An isoleucine on one of the target's helices lay at the heart of this binding site, with acidic side chains on either side and a tyrosine nearby. The target was a ubiquitin-like protease family profile domain-containing protein from Dendrobium, possibly just one domain of it, and the binder was a 122-residue nanobody.

Target sequence: MVLRRMIDEILSDSYLDNDHVDAFAILLNEKSKISPDEYQKYLYISPMYWHYKVKDVKSVLFLEHIDYNSVQSSSIIISPIIDGEHWTLLVGYIKQKRWEFYDSIPNPMHRSIAVKIIASLNKDCKKAFRQNITKWNFKTMKKAPTQTNNTDCGMFVCKYMENIVR

Starting nanobody: QVQLQESGGGLVQAGGSLRLSCAASGNTSSIYLTGWYRQAPGKEREFVAGIFSGGLTIYADSVKGRFTISRDNAKNTVYLQMNSLKPEDTAVYYCAVDLKGSGGVVGLPDYWGQGTQVTVSS

Computed backbone of the complex, before any changes:
Amino acid sequence: MVLRRMIDEILSDSYLDNDHVDAFAILLNEKSKISPDEYQKYLYISPMYWHYKVKDVKSVLFLEHIDYNSVQSSSIIISPIIDGEHWTLLVGYIKQKRWEFYDSIPNPMHRSIAVKIIASLNKDCKKAFRQNITKWNFKTMKKAPTQTNNTDCGMFVCKYMENIVR
Amino acid sequence: QVQLQESGGGLVQAGGSLRLSCAASGNTSSIYLTGWYRQAPGKEREFVAGIFSGGLTIYADSVKGRFTISRDNAKNTVYLQMNSLKPEDTAVYYCAVDLKGSGGVVGLPDYWGQGTQVTVSS
Repeated sequence: MVLRRMIDEILSDSYLDNDHVDAFAILLNEKSKISPDEYQKYLYISPMYWHYKVKDVKSVLFLEHIDYNSVQSSSIIISPIIDGEHWTLLVGYIKQKRWEFYDSIPNPMHRSIAVKIIASLNKDCKKAFRQNITKWNFKTMKKAPTQTNNTDCGMFVCKYMENIVR
Repeated sequence: QVQLQESGGGLVQAGGSLRLSCAASGNTSSIYLTGWYRQAPGKEREFVAGIFSGGLTIYADSVKGRFTISRDNAKNTVYLQMNSLKPEDTAVYYCAVDLKGSGGVVGLPDYWGQGTQVTVSS
């Protein structure tokens, strides 16, 4: 009873925003099937991975699709990040060994979560990557739409995701 | 483990309606997303509609406005109301679930039902 209530509260508190981003990812995947020549093959990492990692819960369950074969056959890693109420986007270019970080409200402190996520993935997906992905070049991208409020930040991240995988 | 049983398929004339049911049993509290998929002969399985544990619903463009997904939590059953059916809706319809902690490539469910045939005659 208590554990079940705690799980329900966690999902209720932040779930709508995570659900919207994951829902967009489902629809983006269906769109890529209709127009496969317009989309690159990518690995999606749900924002729930980091959400559960910081809560010391079994976050690795969000990485079960990431193995050696899927890494070898994909060109892009897409990892939306929620920090409080602010969304950012971490993008990995696997063949180029480069990380790109997109922030619609630029702030140098925002990138520290992305760096921690990369380190966490390096440890949790060691067999899949078979290289030290913390050594990839990291670049904060200047060319992203900026916004002056946070009311639609999940929508901005979804637009970034579609634009990047096209 | 989660087990899924679809029902409600059948033969219907174009313009008609059907309601599909997906009854879930087992560890149903772990379900993050319940979806309906369909597969026509010779085609790949495609996403139709989904409902998240938090209640958010999504639809493929081809069915938006015609199909409605809903859930009865007391019965652990998800429904797909299909209205204004067209011959191109003819397919085997599958219920499928994504569990919490499998947030990889969305649209790759953890468990599938056996499927129910929907045939729309012109």

All structures were predicted, and every outcome came from comparing modelled interfaces, not from measurement. Numbering runs sequentially along each chain and follows no antibody scheme.

That isoleucine, target I26, was initially covered by the binder's framework F47, CDR2 I58 and CDR3 V106. Each trial made one or more replacements in the parent, meaning the best design so far.

The first trial was Y32K/G101L/L108I. In CDR1, Y32 had hydrogen-bonded to target D19 and D22. In CDR3, G101 had shared a backbone hydrogen bond with target F62, while L108 had no lasting partner. Together, these replacements strengthened predicted binding and became part of the parent. K32 formed a salt bridge with target D22, L101 rested against target Y52 and F62, and I108 remained without a steady contact. Both charge pairing and hydrophobic burial plausibly helped, but their effects could not be separated.

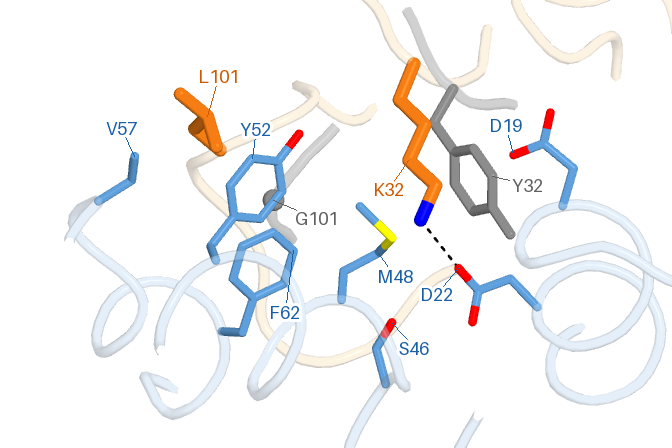
Y32K and G101L are shown near target D19, D22, Y52 and F62, with old side chains gray, new ones orange and target residues blue. In every panel, a dashed line is a polar contact in that particular model; the text goes by what most predictions agree on, which may be fewer bonds.

Next, S102G removed a CDR3 serine that had grazed target L61 and E64. Predicted affinity went up, and the replacement was kept. G102 still brushed L61, while binder L101 lost its packing against target F62. With no contact gained, the benefit may have come from the wider range of backbone angles open to glycine.

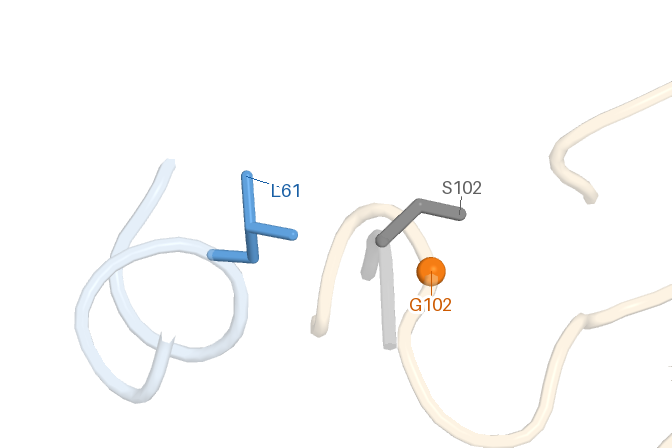
S102G is shown beside target L61.

G103D put an acid in place of the neighbouring glycine, which had lightly touched target L61, F62 and E64. The computed strength of binding shrank sharply, and the parent stood. The variant could not be placed reliably on the target. Repulsion from target E64 or strain in the loop are possible causes.

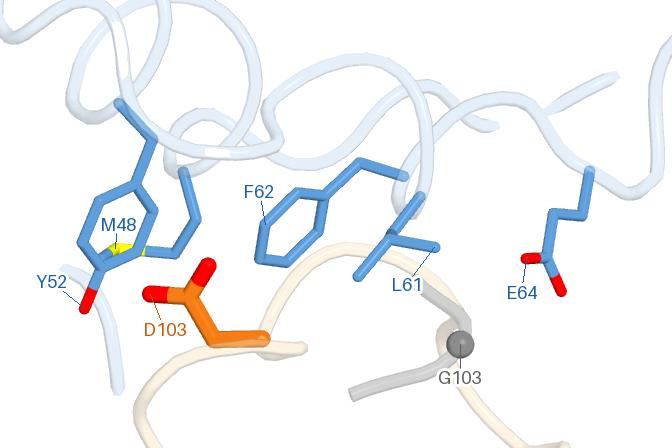
G103D is overlaid on the parent's pose near target L61, F62 and E64.

L33G stripped the side chain from a CDR1 leucine that only just reached target I26. It probably impaired binding severely, according to the model, and was dropped. The nanobody shifted, losing the K32 salt bridge, the F47 contact with target I26 and the L101 contact with target V57. Binder K100 now met target L61 and F62, but binder D61 approached the like-charged target E9. The leucine may have braced the binding loops, a role that needs little direct contact.

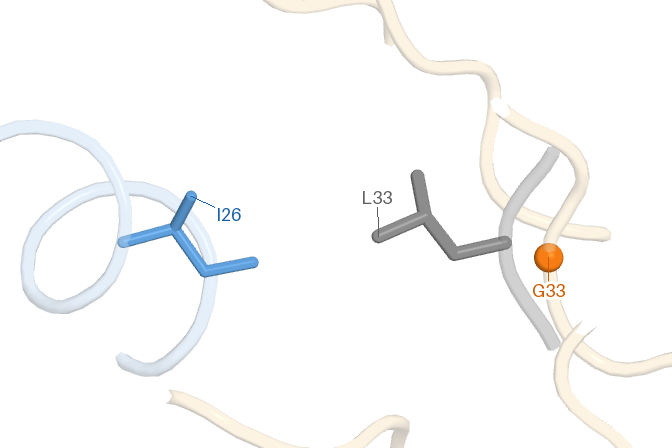
L33G is shown beside target I26.

F52R replaced a CDR2 ring that had lain against target D19 and A23. The prediction was that it greatly weakened binding, so F52 stayed. No dependable pose emerged. Although arginine can pair with acids, its flexible, charged chain was presumably a poor substitute for a flat ring against the helix.

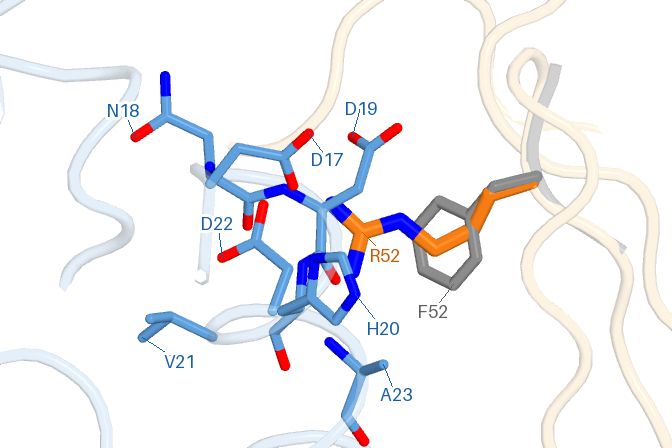
F52R is overlaid on the parent's pose near target D19, D22 and A23.

Consider K32Y/G104S/V106L. In the parent, K32 paired with target D22, G104 skimmed target S46, L61 and F62, and V106 nestled against target D22, I26 and Y44. The combination made modelled binding far worse and was set aside. Its placement was uncertain. Losing the salt bridge or crowding the V106 site could have been responsible, but no single replacement could be blamed.

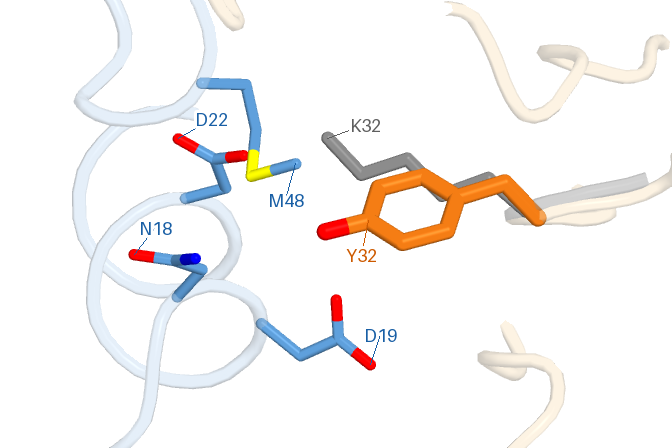
K32Y is overlaid on the parent's pose near target D19 and D22.

L56F/L101I/G104V changed the same lightly engaged glycine along with two leucines, L56 against target D19 and H20, and L101 against target Y52 and V57. These replacements greatly weakened predicted binding, and none was kept. F56 contacted target I10, H20 and A23, I101 moved to target K58, and V104 reached target D22 and I26. Binder V106 traded target D22 for N29. The new contacts evidently did not make up for what was disturbed, perhaps including the fit of the two leucines.

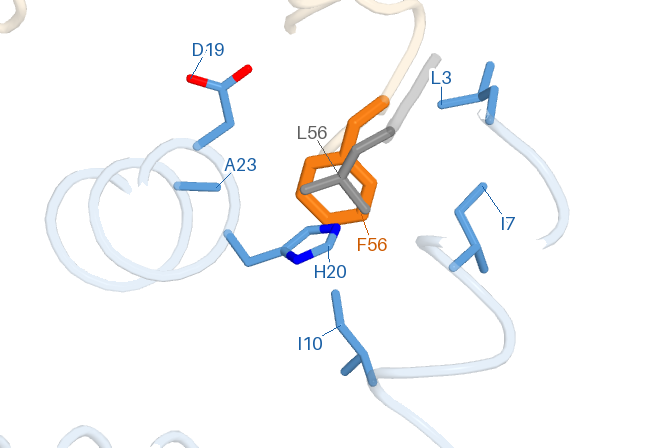
L56F is shown near target I10, D19, H20 and A23.

G104F placed an aromatic ring on that glycine beside target S46, L61 and F62. Predicted affinity rose greatly, and this variant became the parent. F104 packed among target D22, I26, Y44 and F62. Binder V106 again moved from target D22 to N29, and framework R45 gained a backbone hydrogen bond to target K33. The ring likely filled a largely hydrophobic hollow that glycine had left empty.

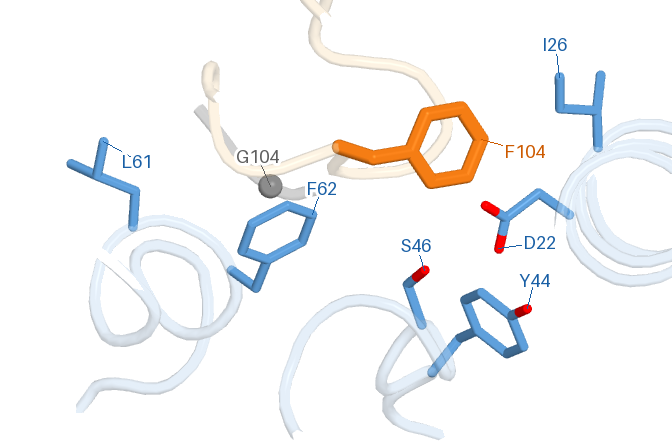
G104F is shown among target D22, I26, Y44 and F62.

Y59M altered a CDR2 tyrosine with only a glancing contact to target L27. The expected strength of binding fell steeply, so the tyrosine remained. Methionine touched L27 just as faintly, leaving the result unexplained by contacts.

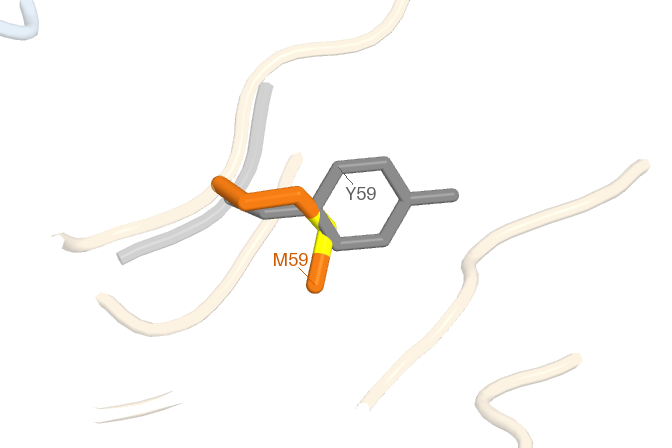
Y59M is shown with no target residue close enough to draw.

G103V added a branched side chain where glycine now brushed target L61 and F62. In the model it impaired binding, and it was not retained. V103 packed against target E64, and binder F52 gained a contact with target D22. Since valine is neutral, this suggested that the earlier trouble with aspartate involved loop shape and not charge alone.

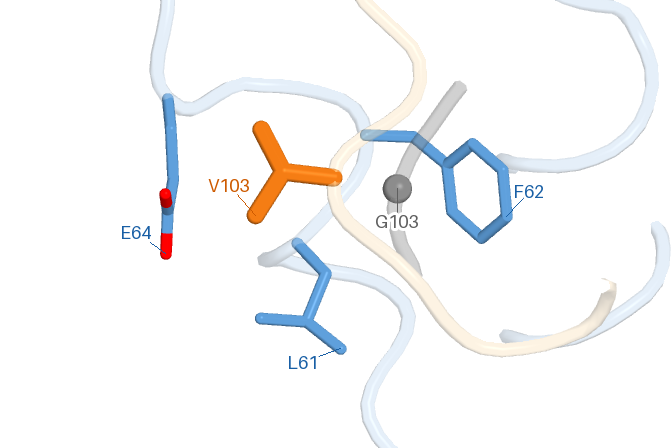
G103V is shown near target L61, F62 and E64.

F52L/Y59N/F104Y replaced three aromatic residues: F52 on target D19 and A23, Y59 at the edge of target L27, and F104 among target D22, I26, Y44 and F62. The forecast was much weaker binding, and the parent was unchanged. Without a trustworthy pose, this trial alone could not show which replacement did the damage.

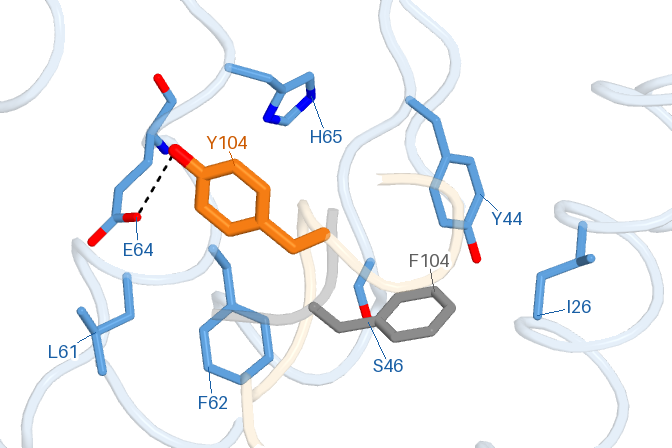
F104Y is overlaid on the parent's pose near target I26, Y44 and F62.

Now take G103S, a small polar replacement for the glycine next to target L61 and F62. It worsened computed binding and was discarded. S103 grazed target L61 and E64, and binder R45 lost its hydrogen bond to target K33. Acidic, branched and small polar residues had all fared worse here, suggesting that the loop needed glycine's flexibility or minimal size.

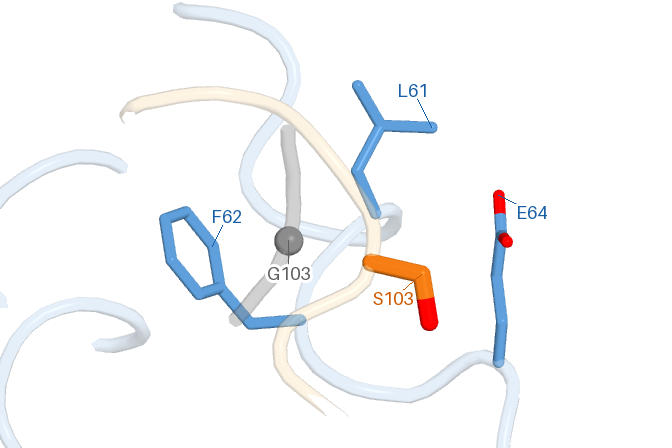
G103S is shown near target L61, F62 and E64.

F104A cut the side chain lying among target D22, I26, Y44 and F62 down to a methyl group. This weakened predicted binding by a wide margin, so F104 stayed. A104 made only faint contact with target H65, the binder's R45 hydrogen bond disappeared, and binder K64 came near the similarly charged target R5. Emptying the hollow likely outweighed any relief from separating binder E46 and target E30, two acids that were close in the parent.

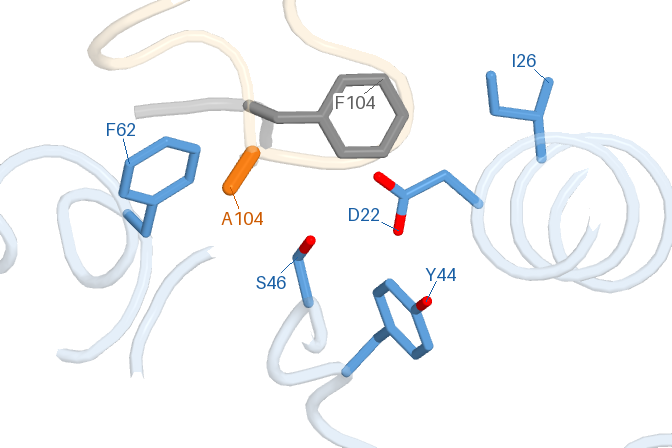
F104A is shown with target D22, I26, Y44 and F62.

F52L was then tried alone, exchanging the ring on target D19 and A23 for a branched aliphatic chain. Predicted affinity dropped sharply, and the parent was retained. As with arginine, no reliable pose was found. Hydrophobicity alone seemed insufficient, pointing to a need for the ring's size or flatness.

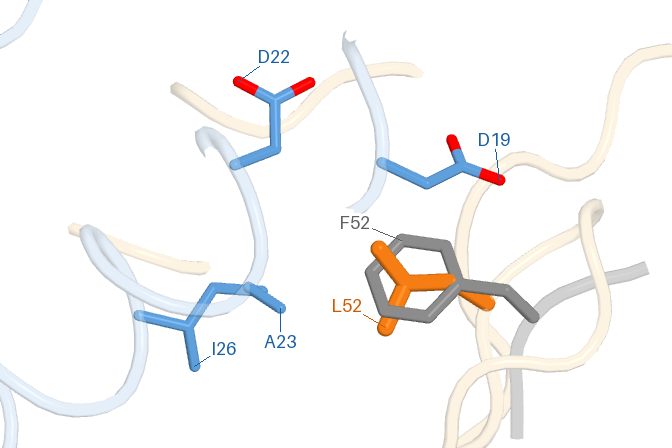
F52L is overlaid on the parent's pose near target D19, D22 and A23.

F104Y on its own added a hydroxyl to the ring contacting target D22, I26, Y44 and F62. The modelled strength of binding shrank greatly, and the replacement was rejected. Y104 kept the other partners but lost Y44, while binder E46 again moved clear of target E30. The hollow may have offered the hydroxyl neither room nor a hydrogen-bond partner.

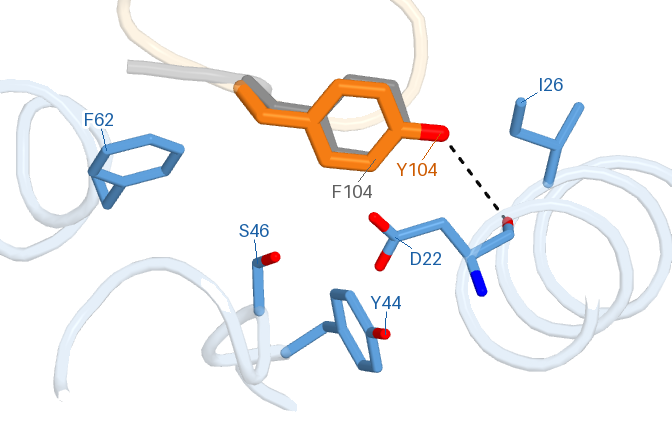
F104Y is shown among target D22, I26, Y44 and F62.

L56F by itself enlarged the CDR2 leucine that now rested on target H20. It was predicted to impair binding severely and was not adopted. F56 touched target H20 and A23, but binder I58 lost its packing on target L27. The larger ring may have gained its contact at a neighbour's expense.

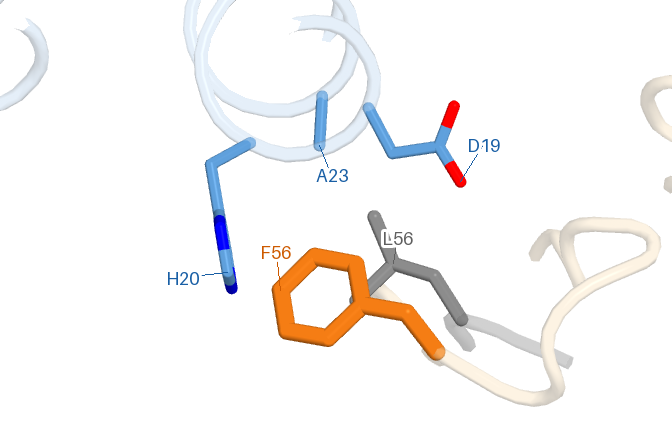
L56F is shown near target D19, H20 and A23.

The best design overall carried Y32K/G101L/S102G/G104F/L108I. It had a confidently modelled interface and far better predicted binding than the start.

Final nanobody: QVQLQESGGGLVQAGGSLRLSCAASGNTSSIKLTGWYRQAPGKEREFVAGIFSGGLTIYADSVKGRFTISRDNAKNTVYLQMNSLKPEDTAVYYCAVDLKLGGFVVGIPDYWGQGTQVTVSS

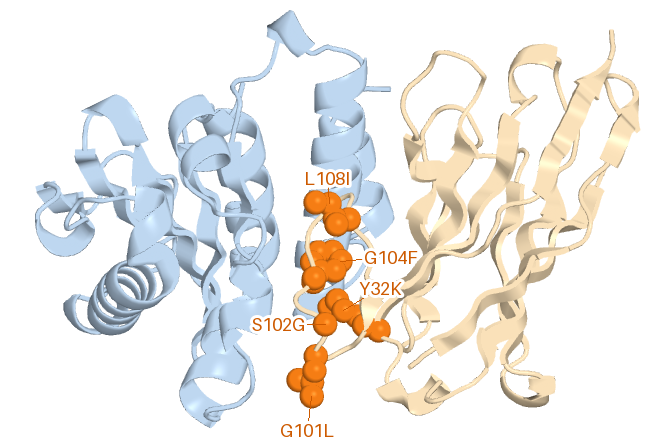
The final complex is shown with the target pale blue, the binder pale orange and side chains that differ from the start as orange spheres.

For this target, the predictions favor hydrophobic cover around its I26, supplied by binder F47, I58, V106 and especially F104, where neither alanine nor tyrosine would do. Along the same target helix, they prefer phenylalanine at binder position 52 and leucine at 56. Binder K32, which ended up bridging target D19 and D22, and L101, against target Y52 and V57, suit their surroundings, though neither was tested alone.

The predictions also favor glycine at binder positions 102 and 103, and keeping L33 and Y59 despite their slight contact with the target. They argue against side chains at 103, arginine or leucine at 52, a hydroxyl on the ring at 104, and extra bulk at 56, even where such a replacement adds a contact.